# Reading a minibinder's interface through its mutants

The target is an adhesin from Chloroflexota.

Target sequence: MIKVTERAREELKKILSDNTDNPEESLRLAATAQGQLGLAIDVELPGDQVVEHEGSKVLLVQEELAVMLLGITLDVEDAPEGPRLIIISEP

Starting minibinder: SEDHRRFVRLLDRRGPGFVNRDANIAYYKDEDGNPVREEIDEGEAEEFERRQQEFVEEVIEEEFPDLSEEEKRRLKKRFIFEFPPRR

Every structure here, like every gain, loss or tie, is a computed estimate rather than a measurement.

## 1. Positions 18 and 76

The first mutant combines F to Y at position 18 with K to R at position 76. In the starting design, our first incumbent, strand 1's F18 rests against target A31, Q36, L37, L65 and L69, while helix 3's K76 meets target A33.

Predicted affinity is about the same, so neither replacement is kept. Y18 loses target Q36 and L69, and R76 only grazes A33. New packing by binder R21 and Y27 may compensate.

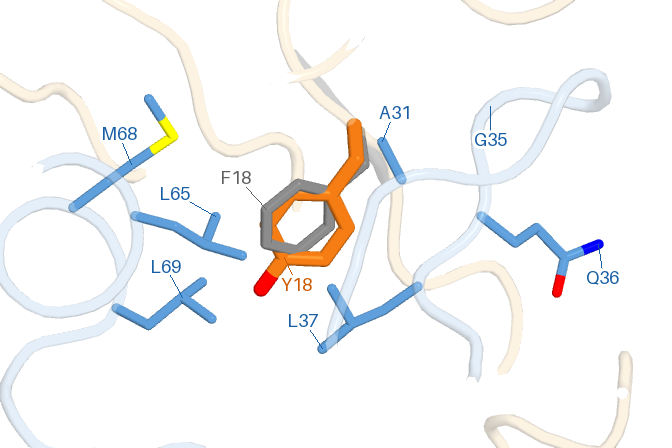
F to Y at position 18 near target L37, L65 and L69, with the old side chain gray, the new one orange and target residues blue. These views use one predicted model apiece and draw its polar contacts as dashes; some don't hold up in repeat predictions, and the text doesn't count them.

## 2. Position 49

E to R at position 49 reverses the charge of a helix 2 residue that just brushes target Q34.

The prediction is a tie, and the incumbent stays. Arginine makes the same glancing contact, suggesting that charge matters little here.

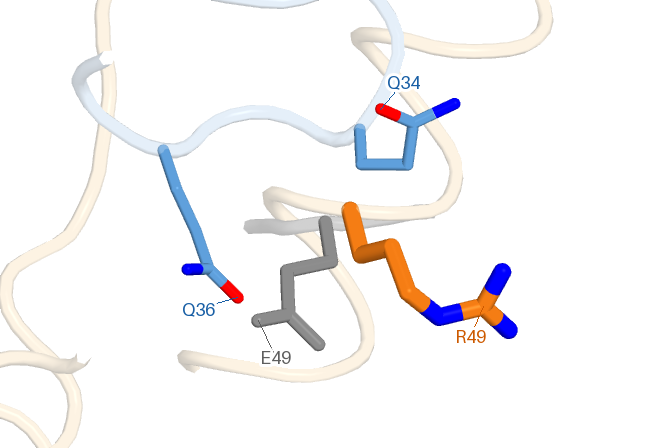
E to R at position 49, with target Q34 and Q36.

## 3. Position 28

Y to K at position 28 replaces a strand 2 ring that skims target M68.

The expected effect is neutral, so tyrosine remains. Lysine finds no lasting partner, and binder R9 loses its salt bridge to target D42. Neither contact appears decisive.

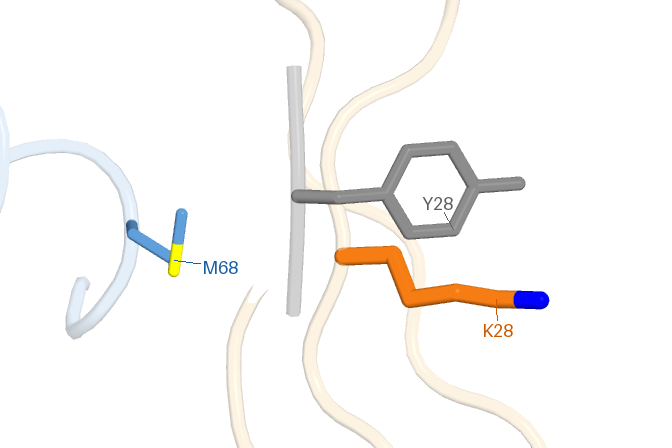
Y to K at position 28, beside target M68.

## 4. Position 27

Next door comes Y to V at position 27. The tyrosine lies against target I72 and hydrogen-bonds to S89.

This mutant comes out level in the prediction and is set aside. Valine leans on target M68 instead, perhaps exchanging one hydrophobic contact for a comparable one.

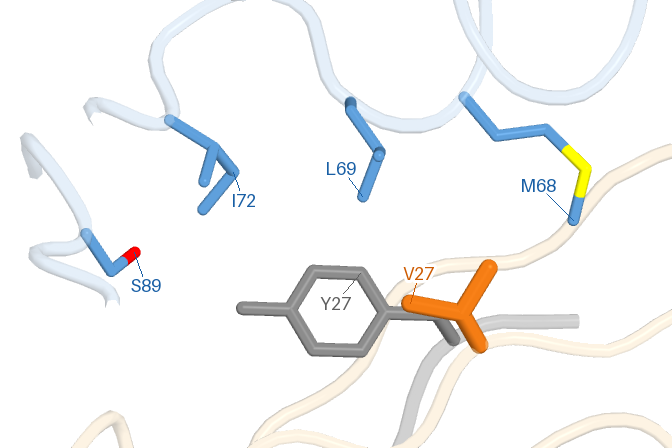
Y to V at position 27, among target M68, I72 and S89.

## 5. Positions 29, 41 and 83

This mutant makes K to P at position 29, D to T at position 41 and F to L at position 83. Binder K29 grazes target E64 and M68, and loop residue D41 has no regular partner. F83, on strand 4, pairs backbones with target L37 and nestles among L37, G38, L74, L85, I86 and I87.

Predicted affinity is far lower, and the incumbent holds. No reliable bound structure emerges. Proline could disrupt strand 2, or leucine could underfill the ring's site, but these causes cannot be separated.

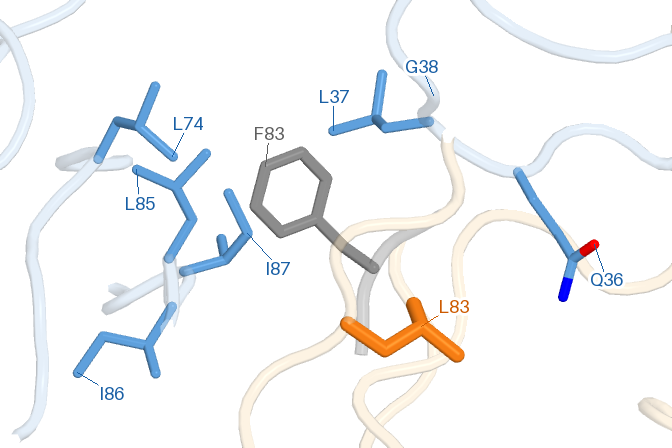
F to L at position 83, with target L37, L74, L85 and I87.

## 6. Positions 19 and 86

V to I at position 19 accompanies R to M at position 86. Binder V19 shares a backbone hydrogen bond with target G35, while loop residue R86 hardly reaches target R84.

Predicted affinity holds steady, and neither is adopted. M86 loses its marginal contact. I19 keeps the hydrogen bond, as one might expect of a main-chain interaction.

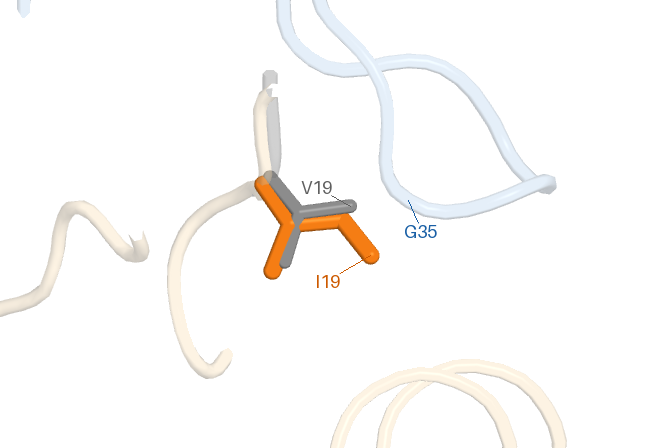
V to I at position 19, next to target G35.

## 7. Positions 81 and 82

Strand 4 receives F to A at position 81 and E to Q at position 82. Binder F81 pairs backbones with target L39 and touches L39 and L85. Its neighbor E82 contacts and hydrogen-bonds to target T32.

The prediction shows little difference, leaving the incumbent in place. The ring's packing disappears, but both hydrogen bonds survive. Binder F83 now reaches target L29 and L39, possibly covering the loss.

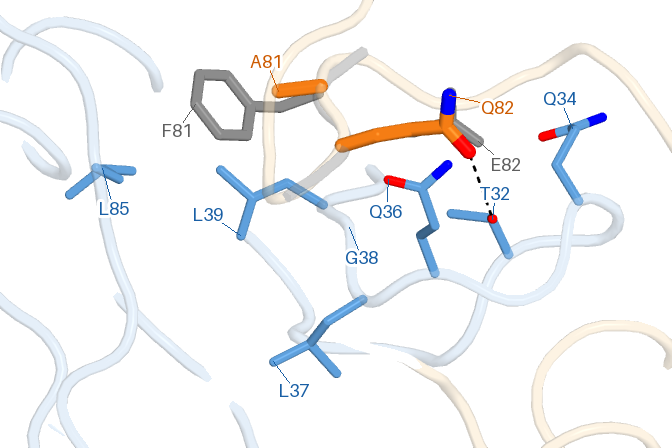
F to A at position 81 and E to Q at position 82, with target T32, L39 and L85.

## 8. Positions 27, 29 and 85

The replacements are Y to K at position 27, K to H at position 29 and P to M at position 85. Binder Y27 engages target I72 and S89, K29 skims target E64 and M68, and loop residue P85 rests on target R84.

The mutant comes out behind in the prediction and is dropped. Its placement on the target is too uncertain for contacts to explain why.

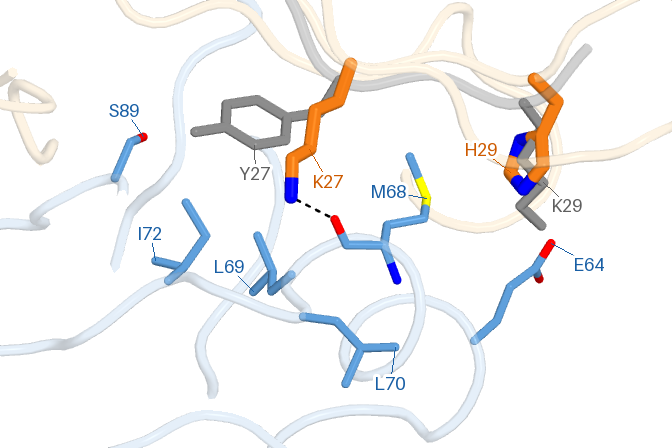
Y to K at position 27 and K to H at position 29, near target E64, M68, I72 and S89.

## 9. Position 37

R to K at position 37 alters a strand 3 residue that hydrogen-bonds to the target backbone at M68 and L70.

It is expected neither to help nor to hurt, so arginine stays. Lysine only brushes target L70, G71 and E90, suggesting that those bonds contribute little overall.

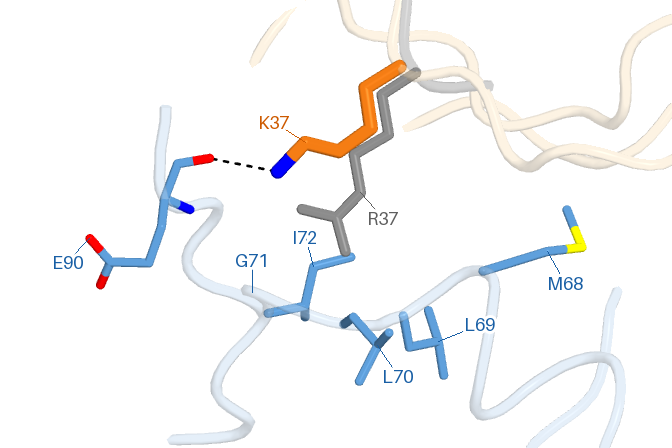
R to K at position 37, with target M68, L70, G71 and E90.

## 10. Positions 19, 29 and 56

Here V to G at position 19 joins K to Y at position 29 and V to M at position 56. Binder V19 bonds to target G35, K29 lightly touches target E64 and M68, and helix 2's V56 sits against target A33.

The combination is expected to hurt badly and is discarded. The complex cannot be modelled with confidence. Glycine might loosen strand 1, or either larger side chain might crowd the interface.

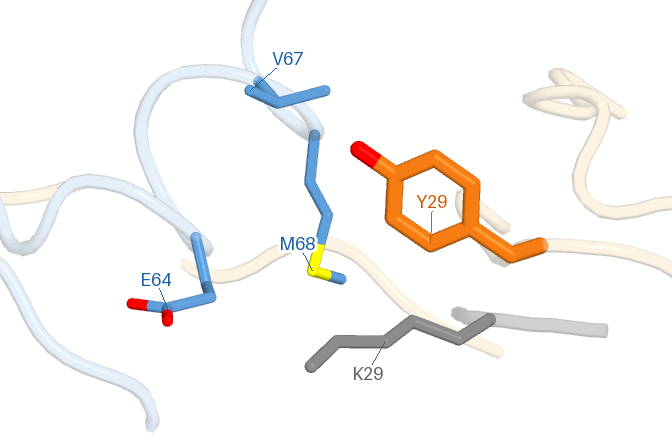
K to Y at position 29, overlaid on the incumbent's pose beside target E64, V67 and M68.

## 11. Position 18

F to I at position 18 replaces the ring spanning target A31, Q36, L37, L65 and L69.

Predicted affinity is essentially unchanged, and phenylalanine is retained. Isoleucine keeps target A31, Q36 and L37, while binder Y27 picks up target L69. The ring's full reach seems dispensable.

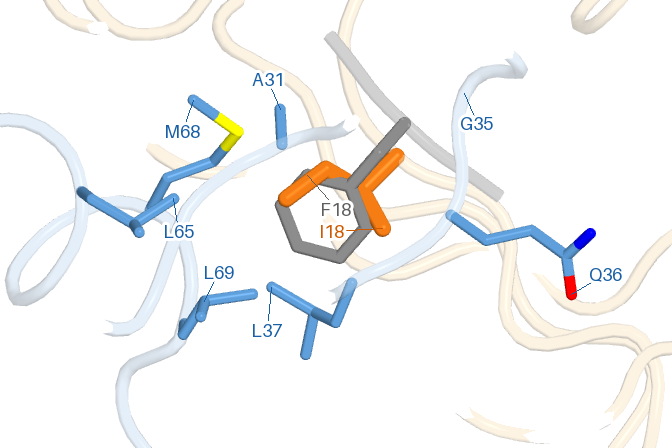
F to I at position 18, amid target A31, Q36, L37, L65 and L69.

## 12. Position 76

K to M at position 76 removes the charge from a side chain lying against target A33.

The prediction is another draw, so lysine stays. Methionine keeps that contact and adds a backbone hydrogen bond to target Q34. Lysine's hydrocarbon stem probably supplies similar packing.

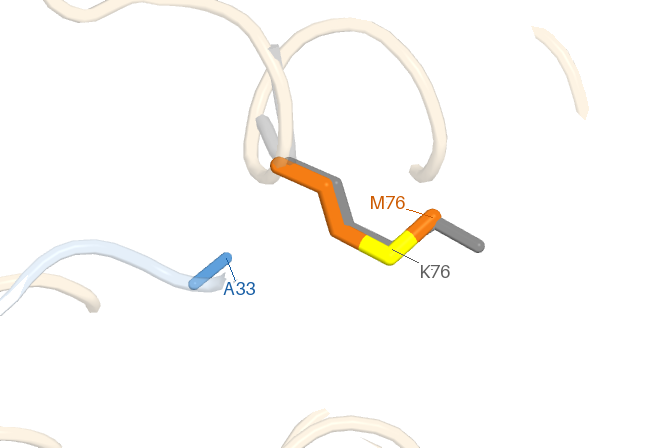
K to M at position 76, beside target A33.

## 13. Position 25

I to H at position 25 changes a strand 2 residue that scarcely meets target S89.

The mutant ties in the prediction and is not kept. Histidine is equally peripheral, which may explain the indifference.

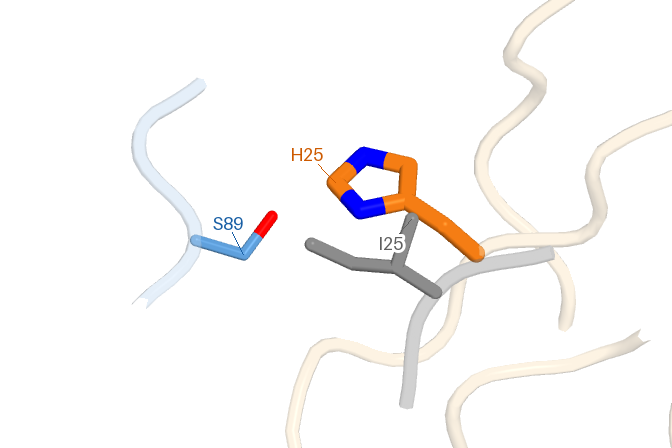
I to H at position 25, near target S89.

## 14. Position 35

P to F at position 35 enlarges a strand 3 residue resting on target M68.

Predicted affinity is higher, making this the new incumbent. The ring covers E64, V67 and M68 on a target helix, and binder F18 and Y27 also settle against that methionine. Burying more nonpolar surface is the likely benefit.

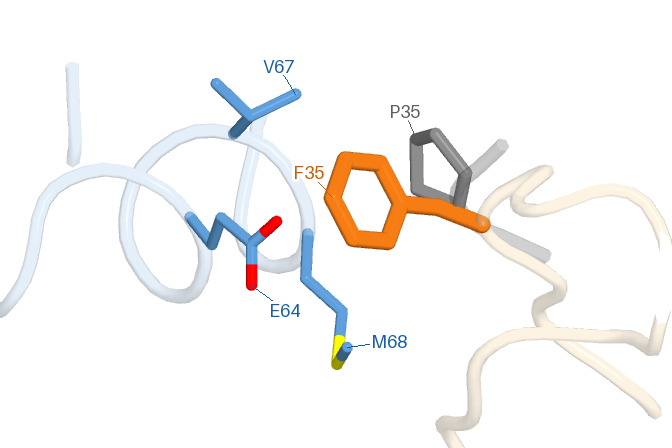
P to F at position 35, with target E64, V67 and M68.

## 15. Positions 27, 49 and 56

This mutant adds Y to M at position 27, E to T at position 49 and V to F at position 56. Binder Y27 now contacts target M68, I72 and S89, E49 grazes target Q34 and Q36, and V56 meets target A33.

It comes out far behind in the prediction and is abandoned, with no trustworthy structure to inspect. Both mutants that enlarge position 56 fare poorly, hinting at limited room, though neither isolates it.

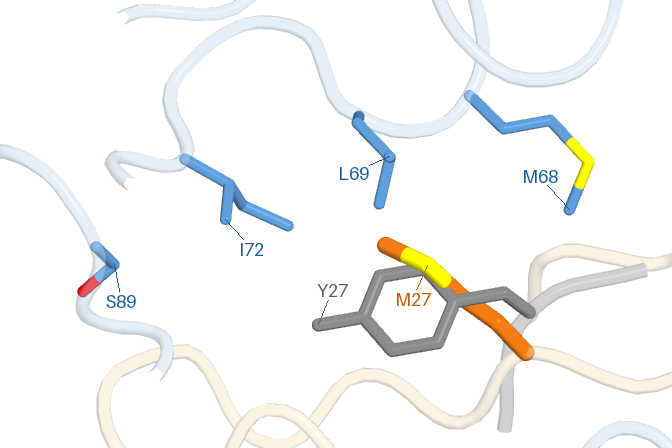
Y to M at position 27, near target M68, I72 and S89.

## 16. Positions 12 and 52

D to N at position 12 is paired with Q to Y at position 52. In the incumbent, helix 1's D12 only skims target A30, Q62 and L65. Helix 2's Q52 touches target G35 and hydrogen-bonds to the backbone of T32.

The pair is expected to help, and both are carried forward. N12 rests on target A30 and A31 and bonds to A31's backbone, plausibly because an amide can donate a hydrogen bond where a carboxylate cannot. Y52 preserves the bond to target T32 while spreading across A33, Q34 and G35. Either replacement could account for the gain.

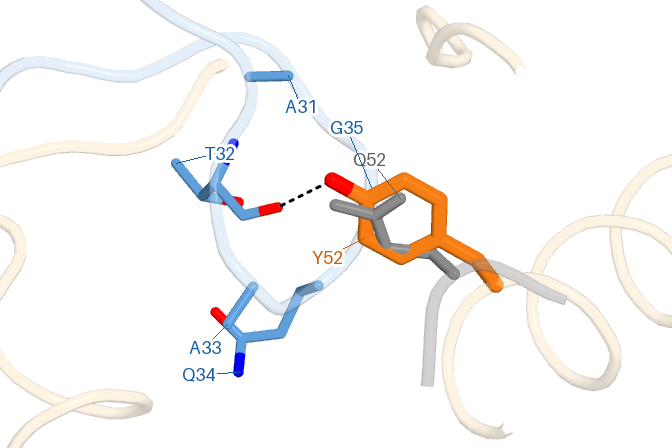
Q to Y at position 52, alongside target T32, A33, Q34 and G35.

## 17. Positions 4, 35 and 81

Next come H to F at position 4, F to P at position 35 and F to Y at position 81. Helix 1's H4 brushes target A40, binder F35 covers target E64, V67 and M68, and binder F81 engages target L39 and L85.

The mutant comes out ahead in the prediction and becomes the incumbent. F4 presses on target A40. Y81 keeps the old contacts, reaches target I15 and adds a hydrogen bond to L85's backbone, presumably through its hydroxyl. The restored proline touches only target M68. Since phenylalanine was favored there earlier, positions 4 and 81 probably supply the gain, in unknown shares.

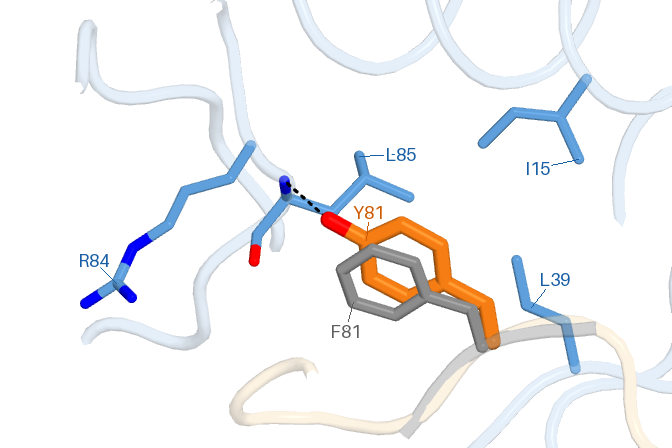
F to Y at position 81, with target I15, L39 and L85.

## 18. Positions 19, 48 and 82

This mutant combines V to A at position 19, F to Y at position 48 and E to D at position 82. Binder V19 bonds to target G35, which helix 2's F48 grazes. Binder E82 bonds to target T32 and lies along T32 and Q34.

Predicted affinity is lower, so the incumbent stands. The hydrogen bonds persist and Y48 remains marginal, but the shorter D82 loses its packing. That loss, or alanine's weaker preference for strands, may be responsible.

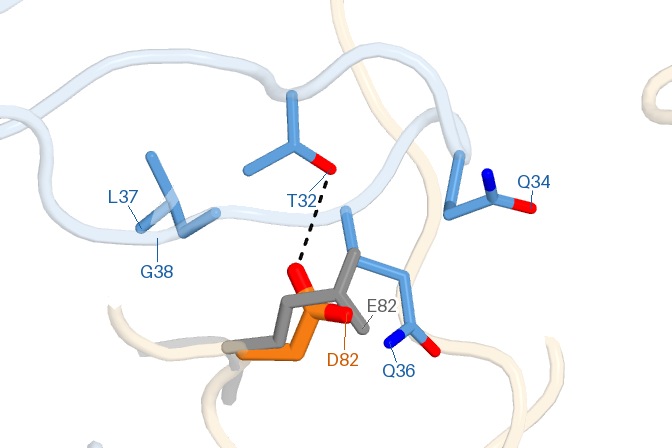
E to D at position 82, near target T32 and Q34.

## 19. Positions 7 and 12

Helix 1 takes F to Y at position 7 and N to M at position 12. Binder F7 sits on target A33, while N12 contacts target A30 and A31 and bonds to the latter's backbone.

These replacements are expected to hurt greatly and are rejected. Y7 hardly reaches target A33. M12 adds packing against target L65 but forfeits the hydrogen bond. A looser hold on this stretch is plausible, though neither replacement is tested alone.

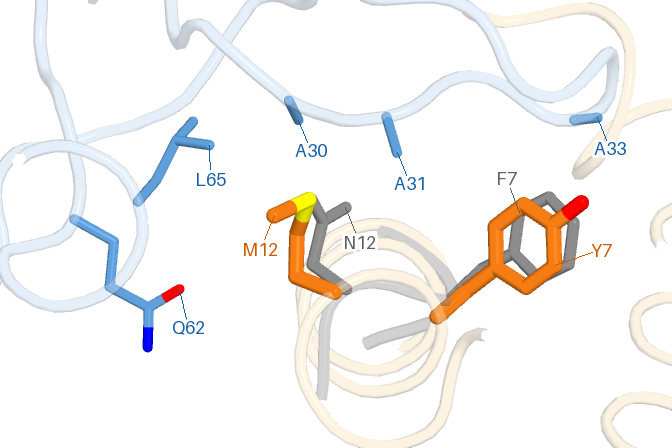
F to Y at position 7 and N to M at position 12, with target A30, A31, A33 and L65.

## The resulting design

Mutant 17 is the overall best, with predicted affinity far higher than the starting design's. It carries H to F at position 4, D to N at position 12, Q to Y at position 52 and F to Y at position 81.

Final sequence: SEDFRRFVRLLNRRGPGFVNRDANIAYYKDEDGNPVREEIDEGEAEEFERRYQEFVEEVIEEEFPDLSEEEKRRLKKRFIYEFPPRR

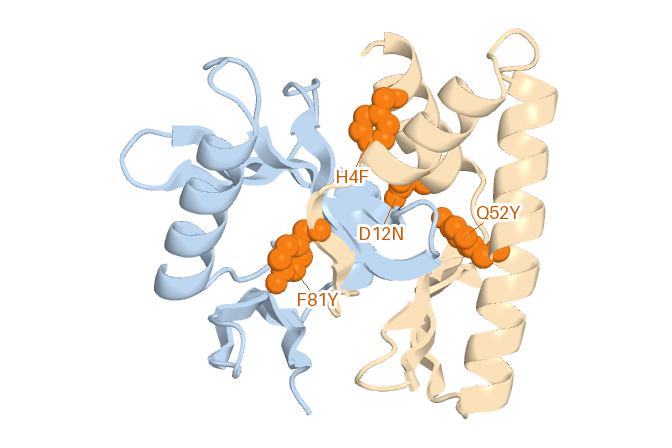
The whole final complex, with the target pale blue, the binder pale orange and side chains that differ from the start as orange spheres.

## What this target wants

The predictions favor backbone pairing reinforced by hydrophobic packing. Binder I80, Y81 and F83 pair with the target strand at L37 and L39, and F83's ring fills a site lined with leucines and isoleucines. Tyrosine at position 81 adds a hydrogen bond, although alanine is tolerated in one combination.

Along target A30 to G35, the favored designs combine close packing with hydrogen bonds to the backbone, using binder N12, V19 and Y52. Nonpolar binder F7 and V56 flank target A33, F4 meets target A40, and glutamate or glutamine at position 82 reaches target T32.

Hydrophobic residues at binder positions 18, 27 and 35 suit the surface around target M68. Phenylalanine at 35 is the only replacement predicted to help on its own, yet the best design does without it.

The warnings all come from combined replacements, so they are tentative. The predictions favor keeping binder F7, N12, K29 and F83, and avoiding smaller residues at position 19, bulkier ones at 56 and a shorter side chain at 82.